# Fitting a minibinder to a TerB family protein

The surface this binder covers is mostly helical, with water-avoiding side chains lying among lysines and an arginine, and loops at its edges. It belongs to a TerB family tellurite resistance protein from a Saprospiraceae bacterium. All structures and binding outcomes here are computer predictions, with no measurement behind them.

The target sequence, possibly one domain of the protein: MTQGFEALNDQEFGILKDAIAWITLIIANADGKIDERETEWAQKLTKIRSYNNPSFLNAFYEEVGKEFSDTLDGLMKNLPEDKNEATAMLSGKLEQVNAILPCLDNTVAYELYHSYKSFAKHVAKASGGFLGMMSISTEESLLMELPMIEPISIDEEE

The starting binder, 73 residues long: MTDKSKKRLAKLAYRAAKKEISGSGPDAEQQFLRHAPRFLKDYAERSGDSGDMTRDDRDDILFEALEAFEEAQ

Predicted starting complex, target first:
Amino acid sequence: MTQGFEALNDQEFGILKDAIAWITLIIANADGKIDERETEWAQKLTKIRSYNNPSFLNAFYEEVGKEFSDTLDGLMKNLPEDKNEATAMLSGKLEQVNAILPCLDNTVAYELYHSYKSFAKHVAKASGGFLGMMSISTEESLLMELPMIEPISIDEEE
Amino acid sequence: MTDKSKKRLAKLAYRAAKKEISGSGPDAEQQFLRHAPRFLKDYAERSGDSGDMTRDDRDDILFEALEAFEEAQ
């Protein structure tokens, strides 16, 4: 099992990996259409994060990158046409993370949770940019905070 | 961290990492991605930016460095 994720079985680890694709699509679909620009940026970001510290996140994103395109293609093929139904479906998938993150060491769970939020932010930036245009919608702003995932706090030493 | 600082570090990391690789295609990109984060860390420490650099800043910098690498290919 990948470093930092030894407490998980393959299904649980798979859910944490698939969450990256679910985040990509929930943000990309927020405007009612999915843009190749957003999925291409997401793929590049998984590569960049394979070399980002700490090492357990590098290993995590390396594993994500192996299946990322196939996972996205499968999800897009089955995504409901209705934007609200698609968002609800993806939110429901992301909620599965809530049962799994607490099983990890607190530092690993904390870093992964914030990595998820950072990933969502970068996908939202790709969808419209920041340069004074109406580039990030109100819905994207809400969804990129990943409200369906319970926040992870870092443990205090005492 | 300012956009100006991020662009400066991206250029530095790109230039340093490009010198460490040879060839082109997928192998060169993989080599670039292995080197660029290390050079970014080194340059940020030397310039005093490391304490001010968030993970989001690091992702922005490396993304820009990768874009520069891809344009040069």
């Amino acid at each position: 099992m990948t470093q930092g994720f030894e407490a998980l079985n393959d299904q649980e680890f798979g859910i944490l990996k698939d969450a990256i694709a679910w985040i990509t699509l929930i943000i990309a679909n927020a405007d009612g259409k999915i843009d190749e620009r957003e999925t291409e940026w997401a793929q590049k970001l998984t590569k960049i994060r394979s070399y980002n510290n700490p090492s357990f996140l590098n290993a995590f994103y390396e594993e994500v990158g192996k299946e990322f395109s196939d996972t996205l293609d499968g999800l897009m093929k089955n995504l409901p046409e209705d934007k609200n139904e698609a968002t609800a479906m993806l939110s429901g998938k992301l909620e599965q993370v809530n049962a799994i993150l607490p099983c990890l060491d607190n530092t690993v769970a904390y870093e992964l949770y914030h990595s998820y939020k950072s990933f969502a932010k970068h996908v939202a930036k790709a969808s419209g940019g920041f340069l004074g245009m109406m580039s990030i919608s109100t819905e994207e702003s809400l969804l990129m905070e990943l409200p369906m995932i319970e926040p992870i706090s870092i443990d205090e030493e005492e | 961290m300012t956009d100006k600082s991020k662009k400066r570090l991206a250029k530095l990391a790109y230039r340093a990492a490009k010198k460490e690789i040879s060839g082109s295609g997928p192998d060169a990109e993989q080599q670039f991605l292995r080197h660029a984060p290390r050079f970014l860390k080194d340059y940020a420490e030397r310039s005093g930016d490391s304490g001010d650099m968030t993970r989001d800043d690091r992702d922005d910098i490396l993304f820009e460095a990768l874009e520069a690498f891809e344009e040069a290919q």

Initially, the binder's third helix rests Leu62, Phe63 and Leu66 against target Ile48, while Asp56, Asp59, Asp60 and Glu70 pair with positive target residues. From the second helix, Leu33 and Arg34 lean on target Tyr51. Every replacement is made in the binder, and each variant is built from and compared with the current lead, the best design so far.

## Arg55→Lys/Phe63→Val

What happens if two third-helix side chains become smaller? Predicted affinity is higher, and this variant becomes the current lead. Position 55 gives up its salt bridge to target Glu111. Val63 keeps phenylalanine's contacts with target Trp41 and Lys44 but trades Ile48 for Leu45, while binder Asp3 now reaches target Leu131. A compact side chain may seat the helix better, though neither replacement is tested alone.

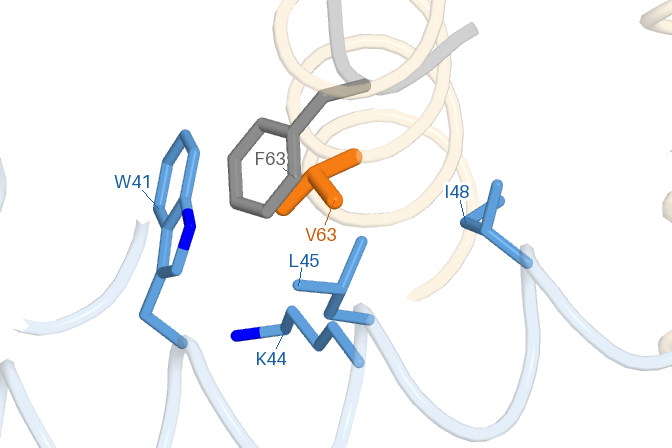
Phe63→Val beside target Trp41, Lys44, Leu45 and Ile48, with the old side chain gray, the new one orange and target residues blue. These views use one predicted model apiece and draw its polar contacts as dashes; the text follows the consensus of the predictions, so the two can differ.

## Asp3→Trp/Arg58→Asn/Glu70→Trp

How do two tryptophans and an asparagine fare? The predicted loss is large, and no reliable binding arrangement emerges. In the current lead, Asp3 touches target Leu131, Arg58 grazes Asn52, and Glu70 pairs with Lys44 and Lys47. A bulky ring may fit poorly beside those lysines, but the other replacements could also be responsible.

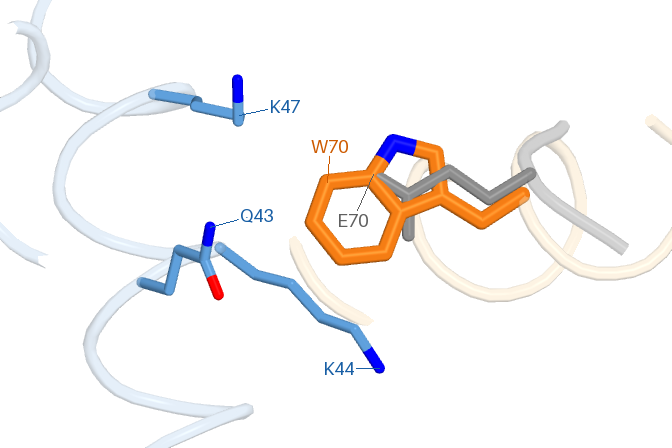
Glu70→Trp with target Gln43, Lys44 and Lys47.

## Glu67→Asp

Does the length of this third-helix acid matter? Shortening it is predicted to be tolerated, with no clear change, so the current lead stays. Aspartate, like glutamate, lies against target Lys44 and forms a salt bridge with it. Lysine's flexibility probably accommodates either length.

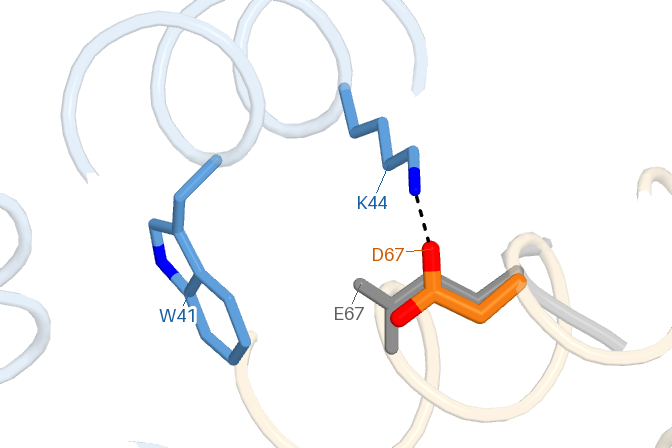
Glu67→Asp with target Trp41 and Lys44.

## Asp60→Ser/Leu66→Glu

What if one acid is removed and another added further along the helix? This is predicted to be severely damaging, leaving the binder without a dependable placement. Asp60 had hydrogen-bonded to target His122, and Leu66 had nestled against Lys44, Lys47 and Ile48. Despite the nearby lysines, glutamate is probably a poor cover for nonpolar Ile48, and serine may also contribute to the loss.

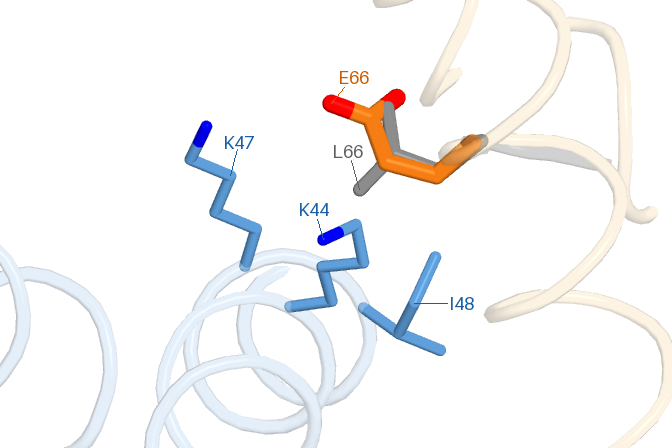
Leu66→Glu with target Lys44, Lys47 and Ile48.

## Val63→Ile/Glu70→Tyr

What comes of enlarging both these side chains? Predicted affinity is lower, and Val63 and Glu70 stay. Ile63 still meets target Trp41 and Leu45 but loses Lys44. Tyr70 rests on Lys44 and hydrogen-bonds to Lys47 in place of the salt bridges, and binder Asp3 leaves target Leu131. The added bulk may shift the binder slightly.

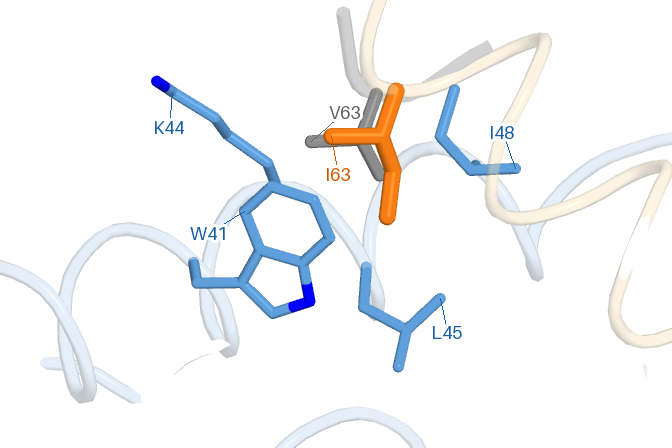
Val63→Ile with target Trp41, Lys44, Leu45 and Ile48.

## Pro37→Leu/Asp56→Leu/Arg58→Tyr

How does the binder respond to two leucines and a tyrosine? The predicted effect is negative, and the modelled placement becomes uncertain. Pro37, in the second helix, had rested on target Asn52, which Arg58 only skimmed. Asp56 had hydrogen-bonded to target Ser118, paired with Lys121 and touched His122. Leucine can make neither polar bond, which may explain part of the decline.

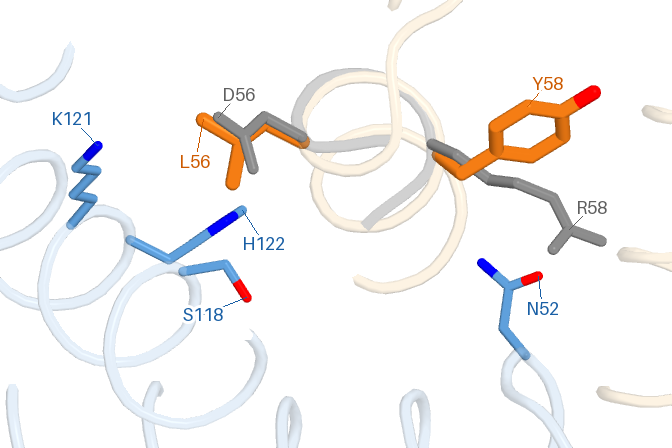
Asp56→Leu/Arg58→Tyr with target Asn52, Ser118, Lys121 and His122.

## Leu62→Met/Glu67→Asn

Do a methionine and a neutral amide suit the third helix? Together they bring a predicted loss, so the current lead is unchanged. Met62 contacts target Ile48 just as leucine does. Asn67 stays against target Lys44, but a hydrogen bond replaces the salt bridge. Since aspartate is tolerated here, the missing charge is a reasonable suspect, although methionine's flexibility could also carry a cost.

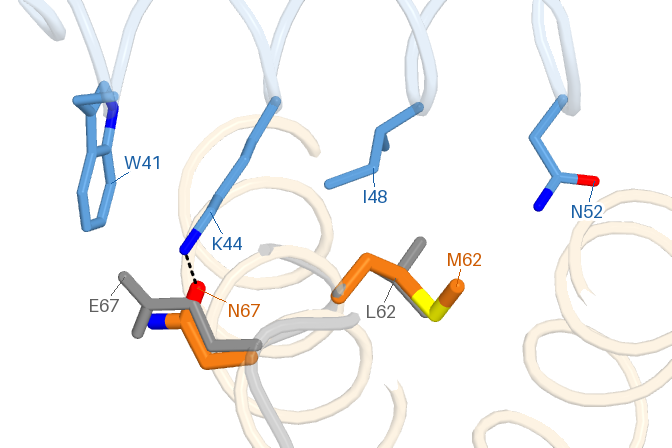
Leu62→Met/Glu67→Asn with target Trp41, Lys44, Ile48 and Asn52.

## Gln30→Arg/Glu70→Gln

What follows when the binder becomes more positive? The pair is predicted to be advantageous and is carried forward. Arg30, in the second helix, only brushes target Tyr51, as glutamine did. Gln70 gives up the salt bridges to target Lys44 and Lys47 and scarcely reaches either. Binder Lys7 gains contact with target Leu131, while Glu29 rests less closely on Lys47.

These contacts do not explain the gain. They do suggest that position 70 can spare its charge, so bulk may have been the greater problem with tryptophan and tyrosine.

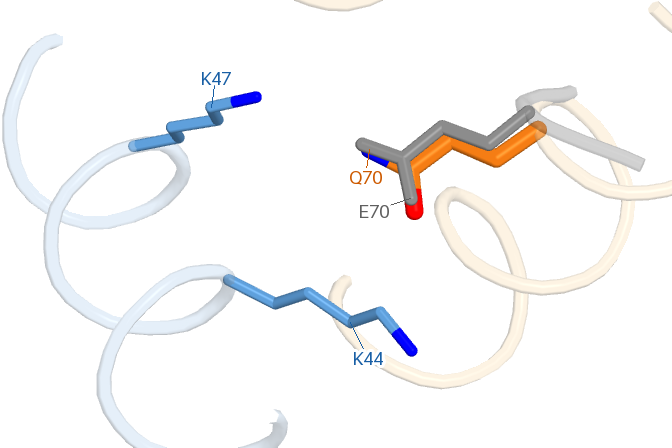
Glu70→Gln with target Lys44 and Lys47.

## Val63→Phe/Glu64→Asp/Glu67→Ile

What if phenylalanine returns alongside two nearby replacements? Predicted affinity falls steeply, with no trustworthy complex to inspect. Val63 had fitted against target Trp41, Lys44 and Leu45, Glu64 had skirted Phe130 and Leu131, and Glu67 had paired with Lys44. The starting design accommodates phenylalanine, so the ring alone seems an incomplete explanation. Losing the acid at 67 may compound it.

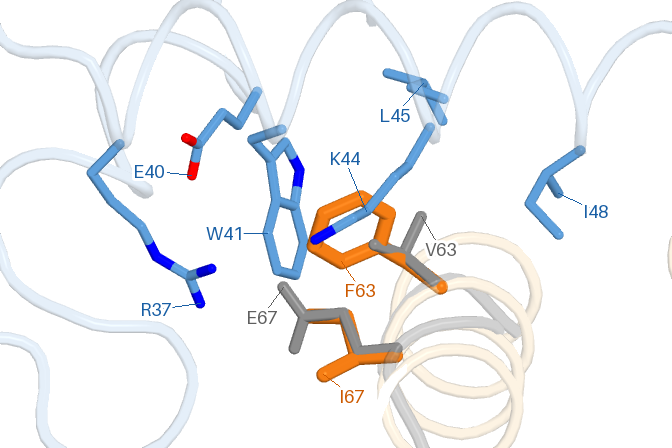
Val63→Phe/Glu67→Ile, overlaid on the earlier design's placement, with target Arg37, Glu40, Trp41, Lys44, Leu45 and Ile48.

## Glu29→Leu/Leu33→Ile/Leu66→Tyr

How do these replacements across the second and third helices fare? The predicted effect is strongly negative, and the binder finds no convincing position. Leu29 cannot reproduce glutamate's salt bridge to target Lys47. The other replacements reshape the side chains that met target Tyr51 (Leu33) and Lys44, Lys47 and Ile48 (Leu66). Both charge pairing and fit may suffer, in unknown proportions.

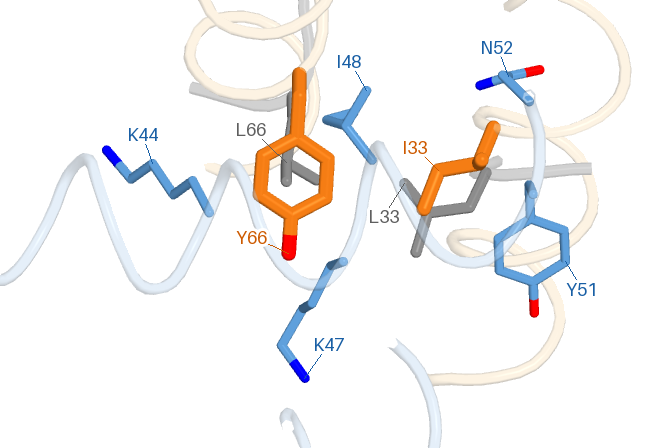
Leu33→Ile/Leu66→Tyr with target Lys44, Lys47, Ile48, Tyr51 and Asn52.

## Leu33→Lys

Can lysine stand in for this second-helix leucine? By itself, it causes a large predicted loss and leaves the binding arrangement unresolved. Leu33 had lain against target Tyr51. Lysine brings a positive charge near target Lys47 and lacks leucine's branched nonpolar tip. Taken with the isoleucine variant, this suggests that both shape and nonpolar character may matter here.

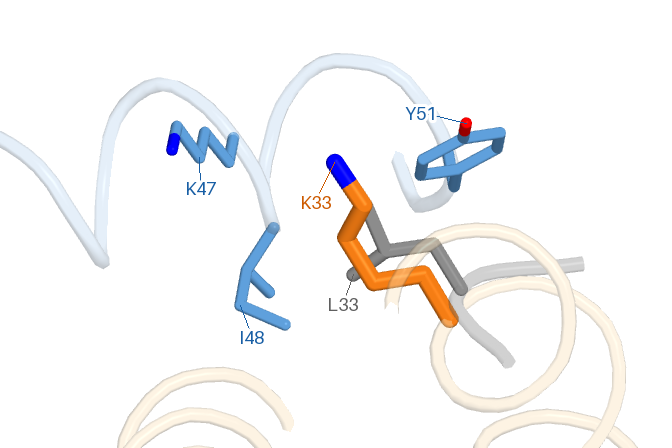
Leu33→Lys with target Lys47, Ile48 and Tyr51.

## Arg58→Tyr

What does this tyrosine do alone? Predicted affinity is lower, so arginine remains. In the current lead, Arg58 touches target Asn52 and hydrogen-bonds to its backbone. Tyrosine also touches and hydrogen-bonds to that loop residue, so the contacts offer little explanation.

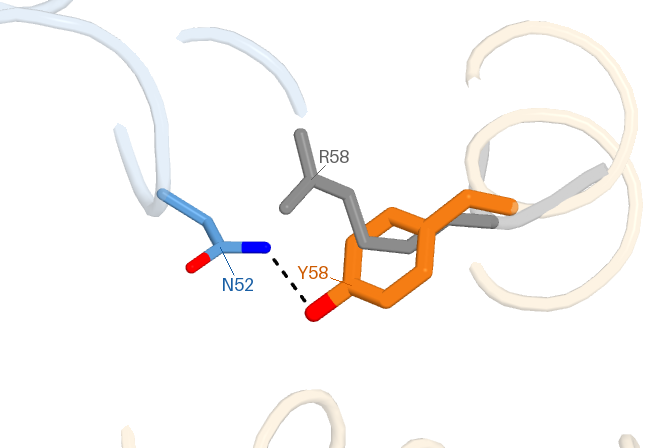
Arg58→Tyr with target Asn52.

## Asp60→Glu

What does an extra methylene do for this third-helix acid? It yields a predicted gain and a new current lead. Glu60 keeps the salt bridge to target Lys125 and now rests against Trp41. It releases the hydrogen bond to target His122, but binder Asp56 makes one instead, while Lys7 loses its hold on target Leu131. The longer chain probably helps by covering tryptophan while preserving the charge.

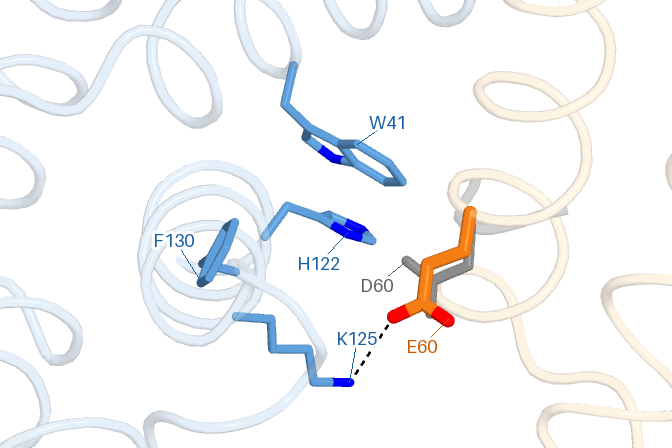
Asp60→Glu with target Trp41, His122, Lys125 and Phe130.

## Arg30→Leu/Asp59→Leu/Glu60→Ser

What happens when three charged side chains turn neutral? The change is predicted to be highly damaging, and no credible placement results. Arg30 had little contact with target Tyr51, but Asp59 had paired with Arg49, hydrogen-bonded to His122 and touched Leu45. Glu60 had engaged Trp41 and Lys125. Removing neighboring acids from this positive patch is the likeliest cause.

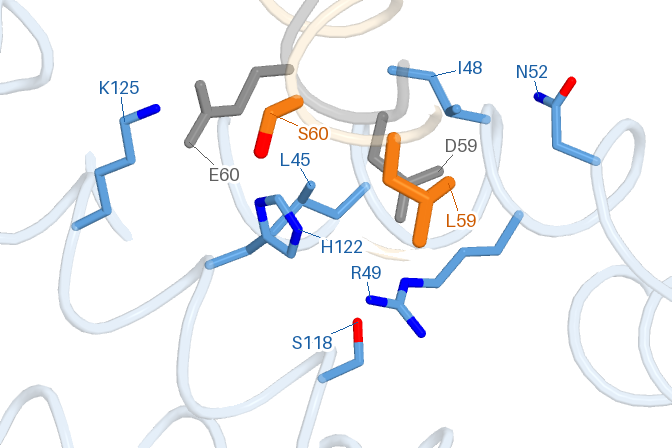
Asp59→Leu/Glu60→Ser with target Leu45, Ile48, Arg49, Asn52, Ser118, His122 and Lys125.

## Arg58→Glu/Glu64→Met/Ala72→Ser

How does a charge reversal combine with methionine and serine? The predicted effect is positive, and all three enter the current lead. Glu58 hydrogen-bonds to target Asn52, which arginine had by now only grazed. Met64 settles on target Leu131, where glutamate made no lasting contact. Position 72 has no stable target partner before or after.

The nonpolar methionine–leucine pairing is a plausible benefit, as is an acid facing this largely positive surface. The hydrogen bond alone is less persuasive, since Tyr58 also made one.

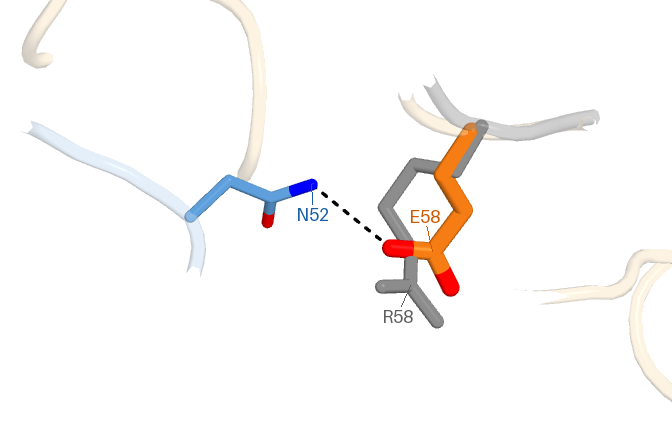
Arg58→Glu with target Asn52.

## Lys7→Arg

Does it matter which positive residue occupies this first-helix position? Predicted affinity is essentially unchanged, and lysine stays. Lys7 has only glancing contact with target Leu131 and arginine has no persistent partner, so little seems to be at stake.

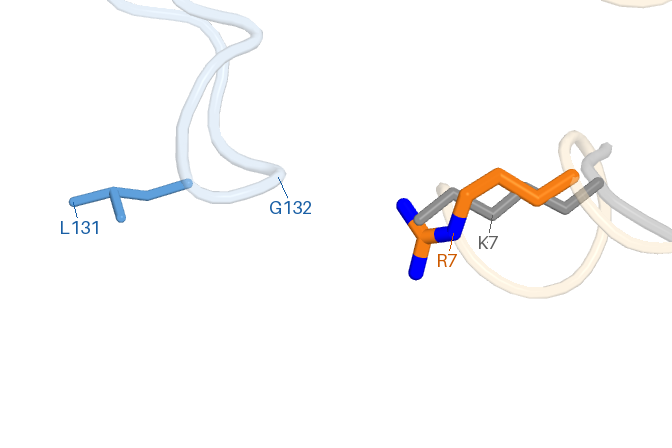
Lys7→Arg with target Leu131 and Gly132.

## Lys7→Arg/Glu67→Asp/Glu71→Lys

What if that arginine joins a shorter acid and a charge reversal? The combination is predicted to be tolerated without clear benefit, and it is not adopted. Arg7 again has no lasting target contact, nor does either residue at 71. Asp67 preserves both the close contact and the salt bridge with target Lys44, which probably explains why little changes.

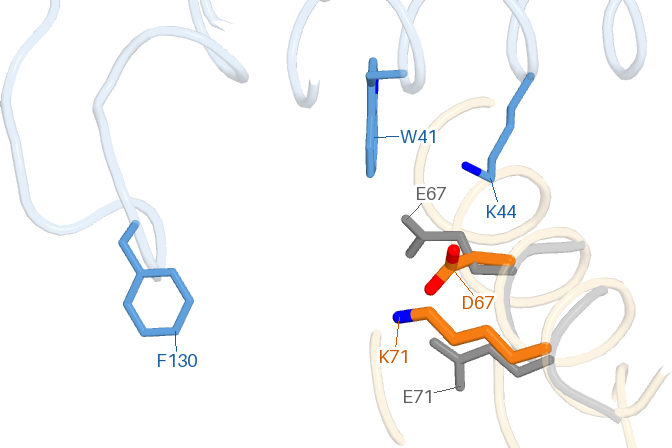
Glu67→Asp/Glu71→Lys with target Trp41, Lys44 and Phe130.

## The resulting design

The best design carries Gln30→Arg/Arg55→Lys/Arg58→Glu/Asp60→Glu/Phe63→Val/Glu64→Met/Glu70→Gln/Ala72→Ser. Its predicted affinity is much higher than the starting binder's, and its interface is modelled with confidence. Here Lys55 hydrogen-bonds to the backbone of target Asn52, and Glu60 retains its contact with Trp41, though no longer a steady bridge to Lys125.

Its sequence: MTDKSKKRLAKLAYRAAKKEISGSGPDAERQFLRHAPRFLKDYAERSGDSGDMTKDDEDEILVMALEAFQESQ

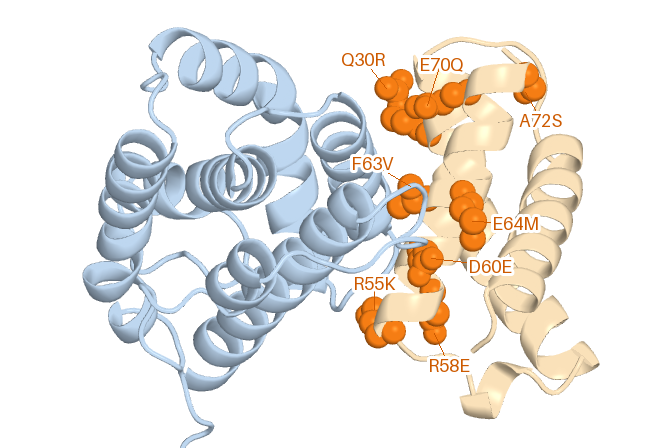
The whole final complex, with the target pale blue, the binder pale orange and side chains that differ from the start as orange spheres.

## What this target wants

The predictions favor moderately sized nonpolar side chains at the center: binder Leu33 on target Tyr51, Leu62 and Leu66 on Ile48, and Val63 against Trp41, Lys44 and Leu45. At the edge, Met64 covers target Leu131.

Around these, they favor acids: binder Glu29 for target Lys47, Asp56 for Ser118, Lys121 and His122, Asp59 for Arg49, and either glutamate or aspartate at 67 for Lys44. Glutamate is preferred to aspartate at 60, where it reaches Trp41, and it also suits 58 beside Asn52. Neutral glutamine serves at 70, while 7 and 71 appear permissive.

Single replacements argue most directly against lysine at 33 and tyrosine at 58. Combined replacements, whose causes are less certain, also warn against added bulk at 63, 66 or 70, a charge at 66, and removing the acids at 56, 59, 60 or 67.